The site on this alphaproteobacterial peptidase S26 domain-containing protein posed a problem of mixed chemistry. Valine and tyrosine side chains on its strands lay beside polar loops rich in aspartate and dotted with arginine, so an antibody had to cover a greasy surface while accommodating charges of both signs. All structures here were computed, and every effect on binding was judged from those models rather than measured.

Target sequence: MSDPVVIPLSAVASQTVLVPLSSQSIQLDIAQLATGLFMNITLNGTLVMAGVLCQDRTWIVRKSYFGLPGDLVFVDTMGTDDPDYSGLGKRYLLYYQEGQNV

Starting antibody Fv: VH: EVQLVQSGAEVKKPGSSVKVSCKASGGTFILPTVSWVRQAPGQGLEWMGGIFAFDGKTNYAQKFQGRVTITADESTSTAYMELSSLRSEDTAVYYCARRSATDSAKVKESWGQGTLVTVSS VL: NFMLTQPHSVSESPGKTVTISCTRSSGSDKIRGVYWYQQRPGSAPTTVIYRRLPGYSGVPDRFSGSIDSSSNSASLTISGLKTEDEADYYCQSNHRSSSLFVFGGGTKLTVL

The predicted pose of the binder on its target:
Amino acid sequence: MSDPVVIPLSAVASQTVLVPLSSQSIQLDIAQLATGLFMNITLNGTLVMAGVLCQDRTWIVRKSYFGLPGDLVFVDTMGTDDPDYSGLGKRYLLYYQEGQNV
Amino acid sequence: EVQLVQSGAEVKKPGSSVKVSCKASGGTFILPTVSWVRQAPGQGLEWMGGIFAFDGKTNYAQKFQGRVTITADESTSTAYMELSSLRSEDTAVYYCARRSATDSAKVKESWGQGTLVTVSS
Amino acid sequence: NFMLTQPHSVSESPGKTVTISCTRSSGSDKIRGVYWYQQRPGSAPTTVIYRRLPGYSGVPDRFSGSIDSSSNSASLTISGLKTEDEADYYCQSNHRSSSLFVFGGGTKLTVL
């Protein structure tokens, strides 16, 4: 597998990130709710996943979506906690791993 | 299944240093975090520090700041913990624990067998 | 900094259910994630619960974890208690704003 790529995030309660991954147009909507951090994934303009609970070191897509030859994962770089908006981009990093989920 | 094998027991004099290794084998090692935890005889678990092996970033418990150095070598899947200026109260079993990303909601964390470090004059 | 408080010991009969508590000290953020570790005498710890999710690899389904935000506490519940469950149990949680890992003091479970 190639090295994973970090997706830059801001430490804010709600954000939309547009990023090309594996030559695909990916939109991530990330929002902090009382029960956790949640993500929607739009692939090439089509919403493919909604309301995914973000957890430390748990792959987000987990299925072979034919337009995305990889997967997304949050990592608590300092421990084992699930991501929280105030630590996004520093303590809690979002990675894309090409080749995962193929 | 990930297996962690630590280096053997050591007997050290006060003022010296010890370096304990923790080698991982088997399983998939994507984006690992390695933690070091010690347990003095008859006592509970005490976290010393950890490393995110992918980028080498470390954090240390304040109690050990300045005496502990944690490193990782991704090419050999081995982490190291070095504790300097040893005292008799550093006598303990030292454990490594390693966590990697998984494709399930169930997370796998592996522990090494422990390394006894005895500090005596 | 915060502390995690566990009862020093608990005991129960085989086949029964036991609950081990883990309470985060006041003056800090609410408890969100807790790990539970089992340590048999002379052995390394093993992870038995990640957060709220039971059934960690090699762990029987009769082990379960829960979090109660109102009391800022977590619980490990072991049903169908067996003599092999006799061990020390530690909870662990992280400080959200620092890199600090915090262990509870441990609970000795005796199966009578």

Numbering runs sequentially along each chain, with no antibody scheme applied. In the starting model, heavy-chain L31, F52 and F54 together covered target P4, V75 and Y95, while CDR-H3 ran alongside target R57 and W59. The light chain faced the target loop from M78 to D84.

## Round 1: Heavy-chain F54R and light-chain Y35H

My reading of the prediction was that heavy-chain F54R with light-chain Y35H greatly strengthened binding over the starting design. The phenylalanine had rested against target P4 and Y95; arginine kept both contacts and added a salt bridge to target D3. The histidine stayed against target T80, hydrogen bonding to its side chain where tyrosine had used the backbone. The salt bridge was an attractive explanation, although neither mutation was tested alone. This variant became the current lead.

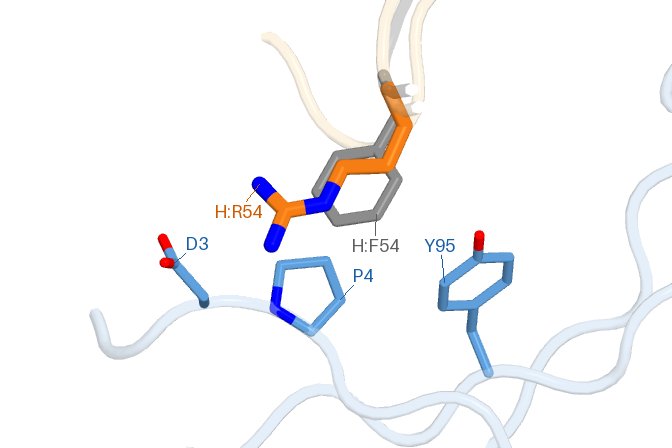
Heavy-chain F54R beside target D3, P4 and Y95, with the old side chain gray, the new one orange and target residues blue. Only one of the repeated predictions is pictured each time, with dashes for its possible hydrogen bonds; the description keeps to bonds found in a majority of the models.

## Round 2: Light-chain R51E and F101M

The binder with light-chain R51E and F101M was predicted to fall far short of the current lead and was dropped. The arginine had paired with target D82 and bonded to the backbone of target T80, while the phenylalanine lay over target G79. The variant could not be placed reliably, so its contacts were unknown. I suspected repulsion between glutamate and the acidic loop, but losing the ring could also have mattered.

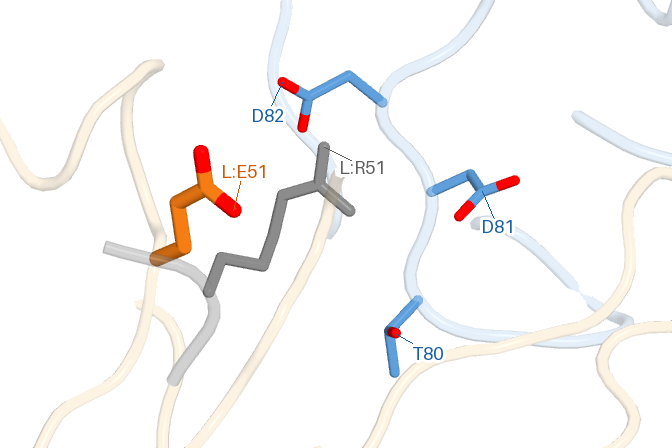
Light-chain R51E, superimposed on the earlier design's pose, near target T80, D81 and D82.

## Round 3: Heavy-chain D55F

Heavy-chain D55F seemed to hurt modelled binding badly, and the lead stood. Aspartate had only grazed target L93. Phenylalanine settled against target Y95, while neighbouring heavy-chain R54 lost its hold on target P4 and Y95. The rigid ring probably won its place at the expense of a better arrangement.

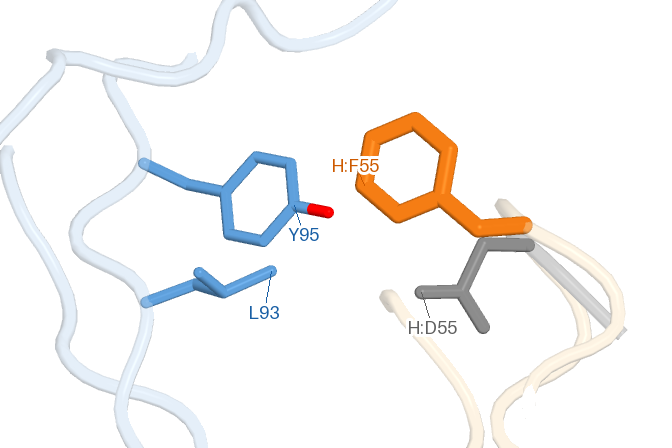
Heavy-chain D55F with target L93 and Y95.

## Round 4: Heavy-chain P32D and A101L

I took the calculation to mean that heavy-chain P32D and A101L strengthened binding. Leucine preserved alanine's contacts with target R57 and W59 and reached further, to target V73. Aspartate only brushed target R57, where proline had made no lasting contact. Fuller hydrophobic packing was plausible, but removing proline might also have helped CDR-H1, whose L31 regained a backbone hydrogen bond to target R57 lost in the first round. Both mutations were carried forward.

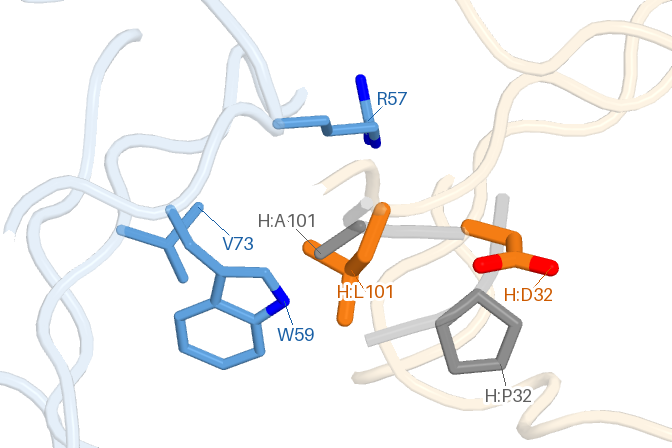
Heavy-chain A101L and P32D with target R57, W59 and V73.

## Round 5: Heavy-chain R99Y and S104G

The binder carrying heavy-chain R99Y and S104G was expected roughly to match the current lead, and was not adopted. Tyrosine leaned on target T80 as arginine had, and glycine, like serine, merely skimmed target T58 and R62. The positive charge at heavy-chain 99 appeared dispensable.

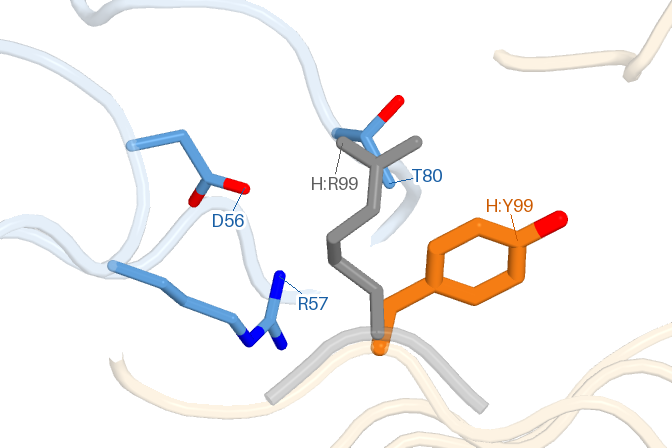
Heavy-chain R99Y among target D56, R57 and T80.

## Round 6: Heavy-chain K57R and light-chain S99G

Heavy-chain K57R with light-chain S99G appeared to help predicted binding. The lysine had lacked a steady partner, whereas arginine lay along target T77 and M78 and hydrogen bonded to target T77 and the backbone of target K90. Its guanidinium group offered a wider spread of donors for the same charge. Glycine gave up most of serine's contact with target M78, but may have let CDR-L3 relax, so the credit could not be divided. The pair entered the lead.

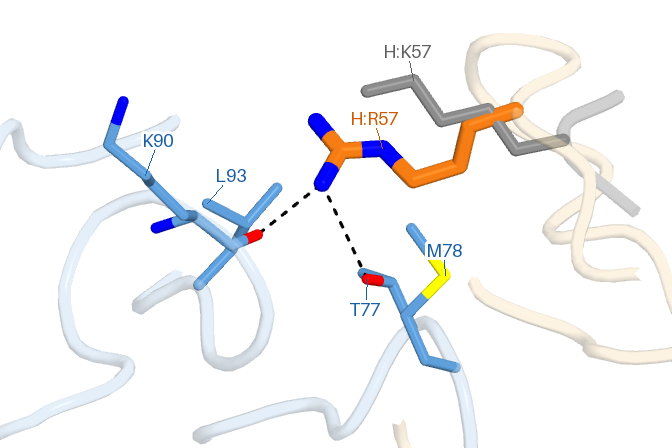
Heavy-chain K57R with target T77, M78, K90 and L93.

## Round 7: Heavy-chain R99W and A105Y

My estimate from the models was that heavy-chain R99W and A105Y left binding about unchanged. Tryptophan retained the contact with target T80 and added a backbone hydrogen bond to target R57, but tyrosine lost alanine's contact with target R62. The effects may have cancelled, or both may have been small. Neither mutation was kept.

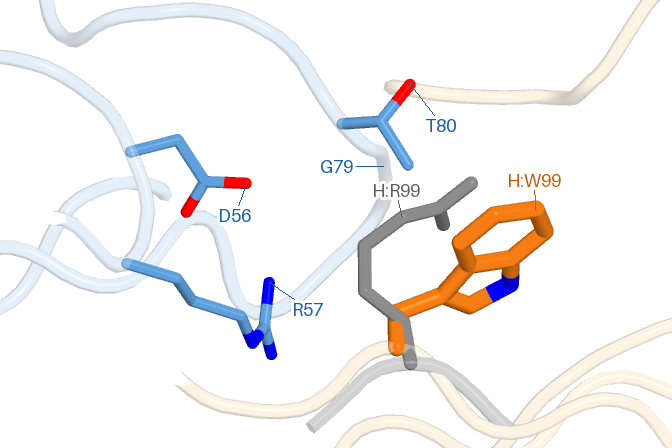
Heavy-chain R99W near target D56, R57, G79 and T80.

## Round 8: Heavy-chain R54Q and R57I

With heavy-chain R54Q and R57I, the binder underperformed the current lead in the prediction. Glutamine touched target Y95 but lost the salt bridge to target D3. Isoleucine still met target T77, without arginine's hydrogen bonds or its reach to target M78. This suggested that the polar contacts of at least one arginine mattered, and both arginines stayed.

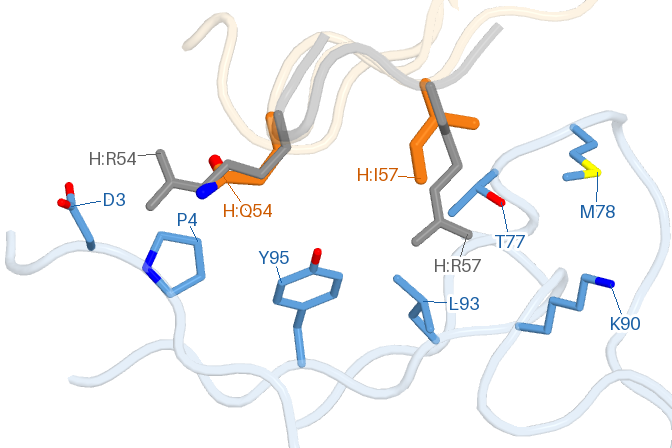
Heavy-chain R57I and R54Q with target D3, P4, T77, M78, K90 and Y95.

## Round 9: Heavy-chain L31Y and T33K

Heavy-chain L31Y and T33K looked harmful to computed binding and were set aside. Tyrosine reached target D3 and kept target P4 and Y95, but lost leucine's contact with target V75 and its backbone bond to target R57. Lysine exchanged threonine's packing against target R57 and T77 for a hydrogen bond to the latter's backbone. Heavy-chain R54 also lost its salt bridge, perhaps crowded away from target D3 by the tyrosine.

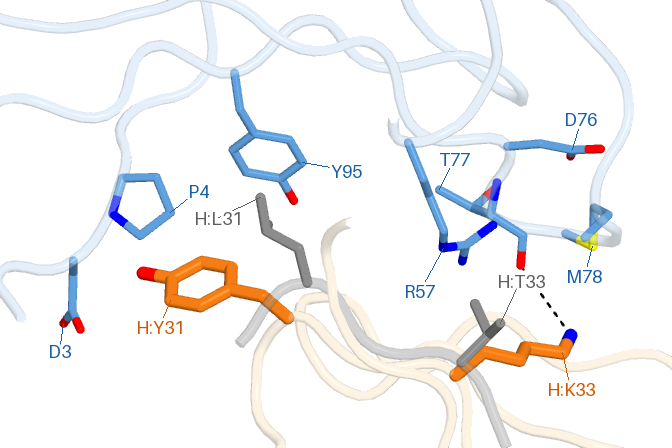
Heavy-chain L31Y and T33K with target D3, P4, R57, T77 and Y95.

## Round 10: Heavy-chain S100G and light-chain R96K

I read heavy-chain S100G with light-chain R96K as leaving predicted binding much as it was. Glycine, like serine, made only glancing contact with target R57. Light-chain 96 bonded to target R91 through its own backbone, which lysine could supply as readily as arginine. The lead did not change.

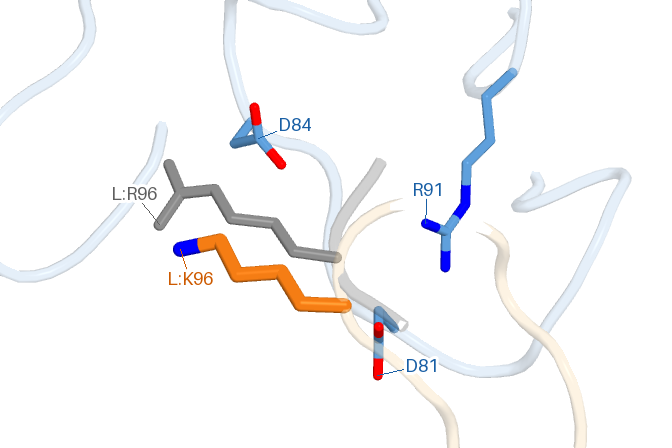
Light-chain R96K near target D81, D84 and R91.

## Round 11: Heavy-chain S100G

The binder with heavy-chain S100G alone was modelled as about level with the current lead, which was retained. The position remained at the fringe of target R57. Some hydrogen bonds elsewhere dropped out, including that from heavy-chain T102 to target W59, without evident cost. Taken with the previous round, this argued that light-chain R96K had also been close to neutral.

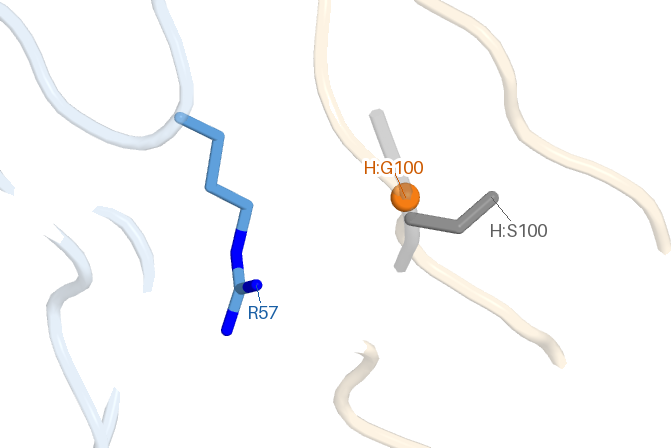
Heavy-chain S100G beside target R57.

## Round 12: Heavy-chain L31Q and N59I

Heavy-chain L31Q and N59I seemed to damage predicted binding severely and were rejected. Glutamine stayed near target P4 and Y95 but lost target V75 and the backbone bond to target R57. Isoleucine still touched target M78 but could not reproduce asparagine's hydrogen bond to its backbone. Heavy-chain F52 also came away from target V75 and Y95. An amide had entered a greasy patch while another had left a polar contact, and either could have caused the loss.

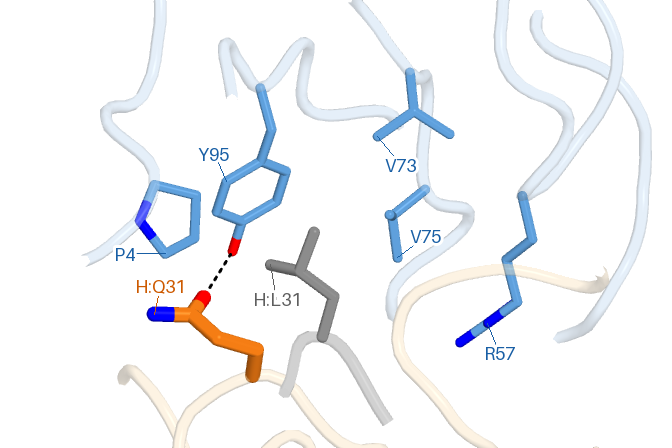
Heavy-chain L31Q with target P4, R57, V73, V75 and Y95.

## Round 13: Heavy-chain T102V

My guess from the calculation was that heavy-chain T102V made little difference to binding. Threonine's backbone had bonded to target W59; valine instead lay against target R57 and bonded to it backbone to backbone. The hydroxyl seemed unnecessary at a position working mainly through its main chain. The lead kept threonine.

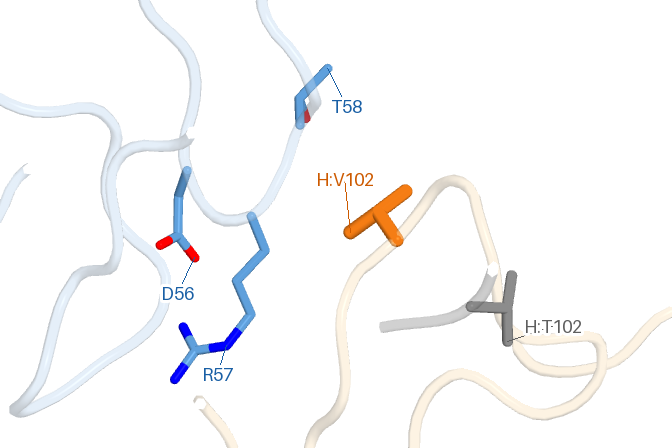
Heavy-chain T102V, with the old binder superimposed on the new pose, near target D56, R57 and T58.

## Round 14: Heavy-chain T33L

The binder with heavy-chain T33L was predicted to outbind the current lead, and replaced it. Threonine had sat against target R57 and T77, whereas leucine lay over target G79. A glycine leaves its backbone accessible, and the longer nonpolar side chain probably fitted that surface better. Heavy-chain T102 also recovered a backbone-to-backbone bond with target W59, so part of the benefit may have been indirect.

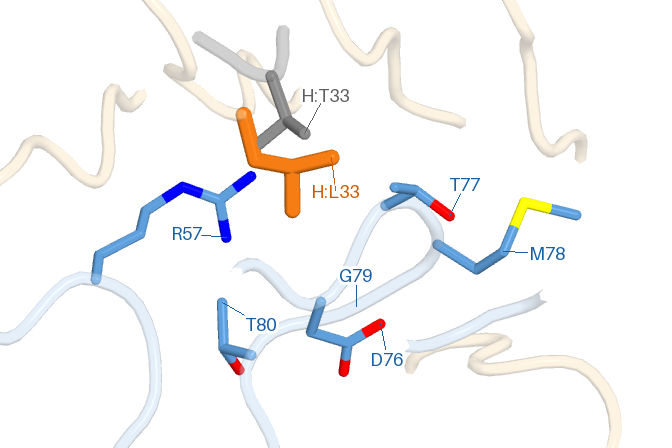
Heavy-chain T33L with target R57 and the stretch from D76 to T80.

## Round 15: Light-chain G55A and N94S

Light-chain G55A and N94S seemed not to matter for computed binding and were not taken forward. Neither glycine nor alanine had a steady target partner. Asparagine had hydrogen bonded to target T80, while serine bonded to target D81, and light-chain H35 made the same switch. The polar network apparently had a comparable alternative arrangement.

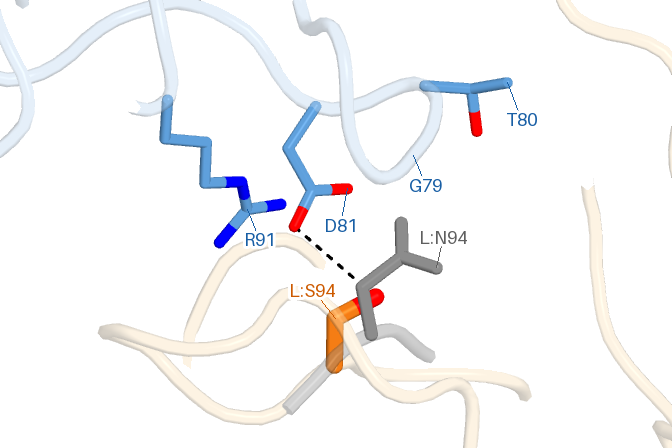
Light-chain N94S near target G79, T80, D81 and R91.

## Round 16: Heavy-chain D55L and light-chain G33Y

I judged heavy-chain D55L with light-chain G33Y to leave modelled binding about the same, and the lead stood. Leucine grazed target T77 and L93 where aspartate had had no stable partner, and tyrosine extended glycine's faint contact with target D81 to target D82. Heavy-chain L31 and R54 lost some packing, possibly offset by new hydrogen bonds elsewhere. Unlike the earlier phenylalanine, leucine did not settle on target Y95.

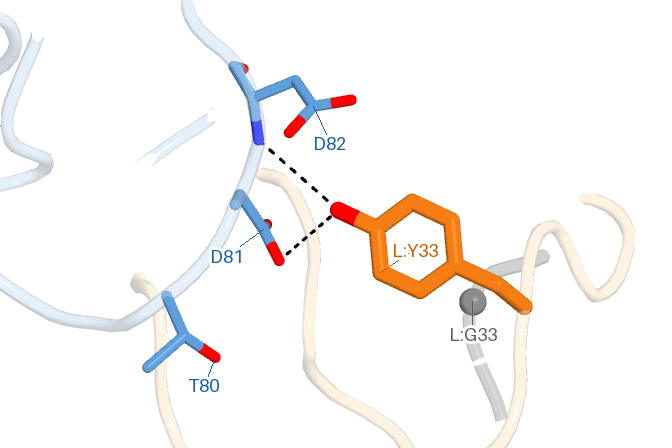
Light-chain G33Y, with the old binder superimposed on the new pose, near target T80, D81 and D82.

## The final design and what the target wants

The best design emerged from round 14 and was predicted to bind far better than the start, with a confidently modelled interface. It carried heavy-chain P32D, T33L, F54R, K57R and A101L, and light-chain Y35H and S99G. Of these, only T33L had been tested alone.

Final sequence: VH: EVQLVQSGAEVKKPGSSVKVSCKASGGTFILDLVSWVRQAPGQGLEWMGGIFARDGRTNYAQKFQGRVTITADESTSTAYMELSSLRSEDTAVYYCARRSLTDSAKVKESWGQGTLVTVSS VL: NFMLTQPHSVSESPGKTVTISCTRSSGSDKIRGVHWYQQRPGSAPTTVIYRRLPGYSGVPDRFSGSIDSSSNSASLTISGLKTEDEADYYCQSNHRSSGLFVFGGGTKLTVL

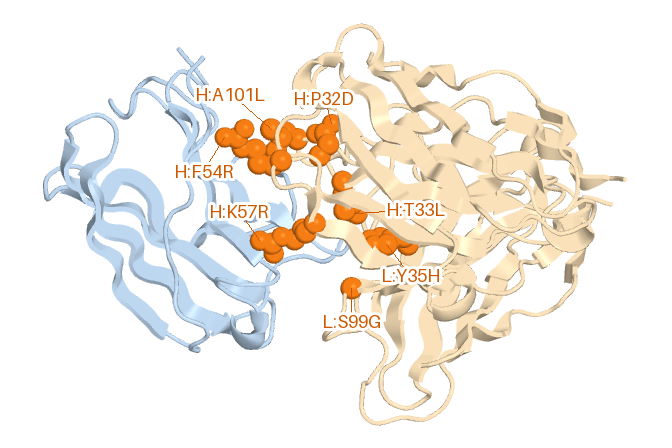
The whole final complex, with the target pale blue, the binder pale orange and side chains that differ from the start as orange spheres.

The predictions favored a nonpolar heavy-chain core: L31 and F52 over target V75 and Y95, L101 reaching target W59 and V73, and L33 over target G79. Around it they favored polar side chains with specific partners, namely heavy-chain R54 at target D3, heavy-chain R57 at target T77 and K90, and heavy-chain N59 at the backbone of target M78. The target's acidic loop was met by positive charge from light-chain R32 and R51 and by hydrogen bonds from light-chain H35, Y50 and N94. Heavy-chain 99, 100 and 102 and light-chain 94 and 96 tolerated the substitutions tried.

The clearest thing to avoid was phenylalanine at heavy-chain 55. On the less certain evidence of paired mutations, the predictions also disfavored an acid at light-chain 51, tyrosine or glutamine at heavy-chain 31, and removal of the polar contacts at heavy-chain 54, 57 and 59. Overall, they favored side chains that reached a little further while leaving the core and its polar rim in place.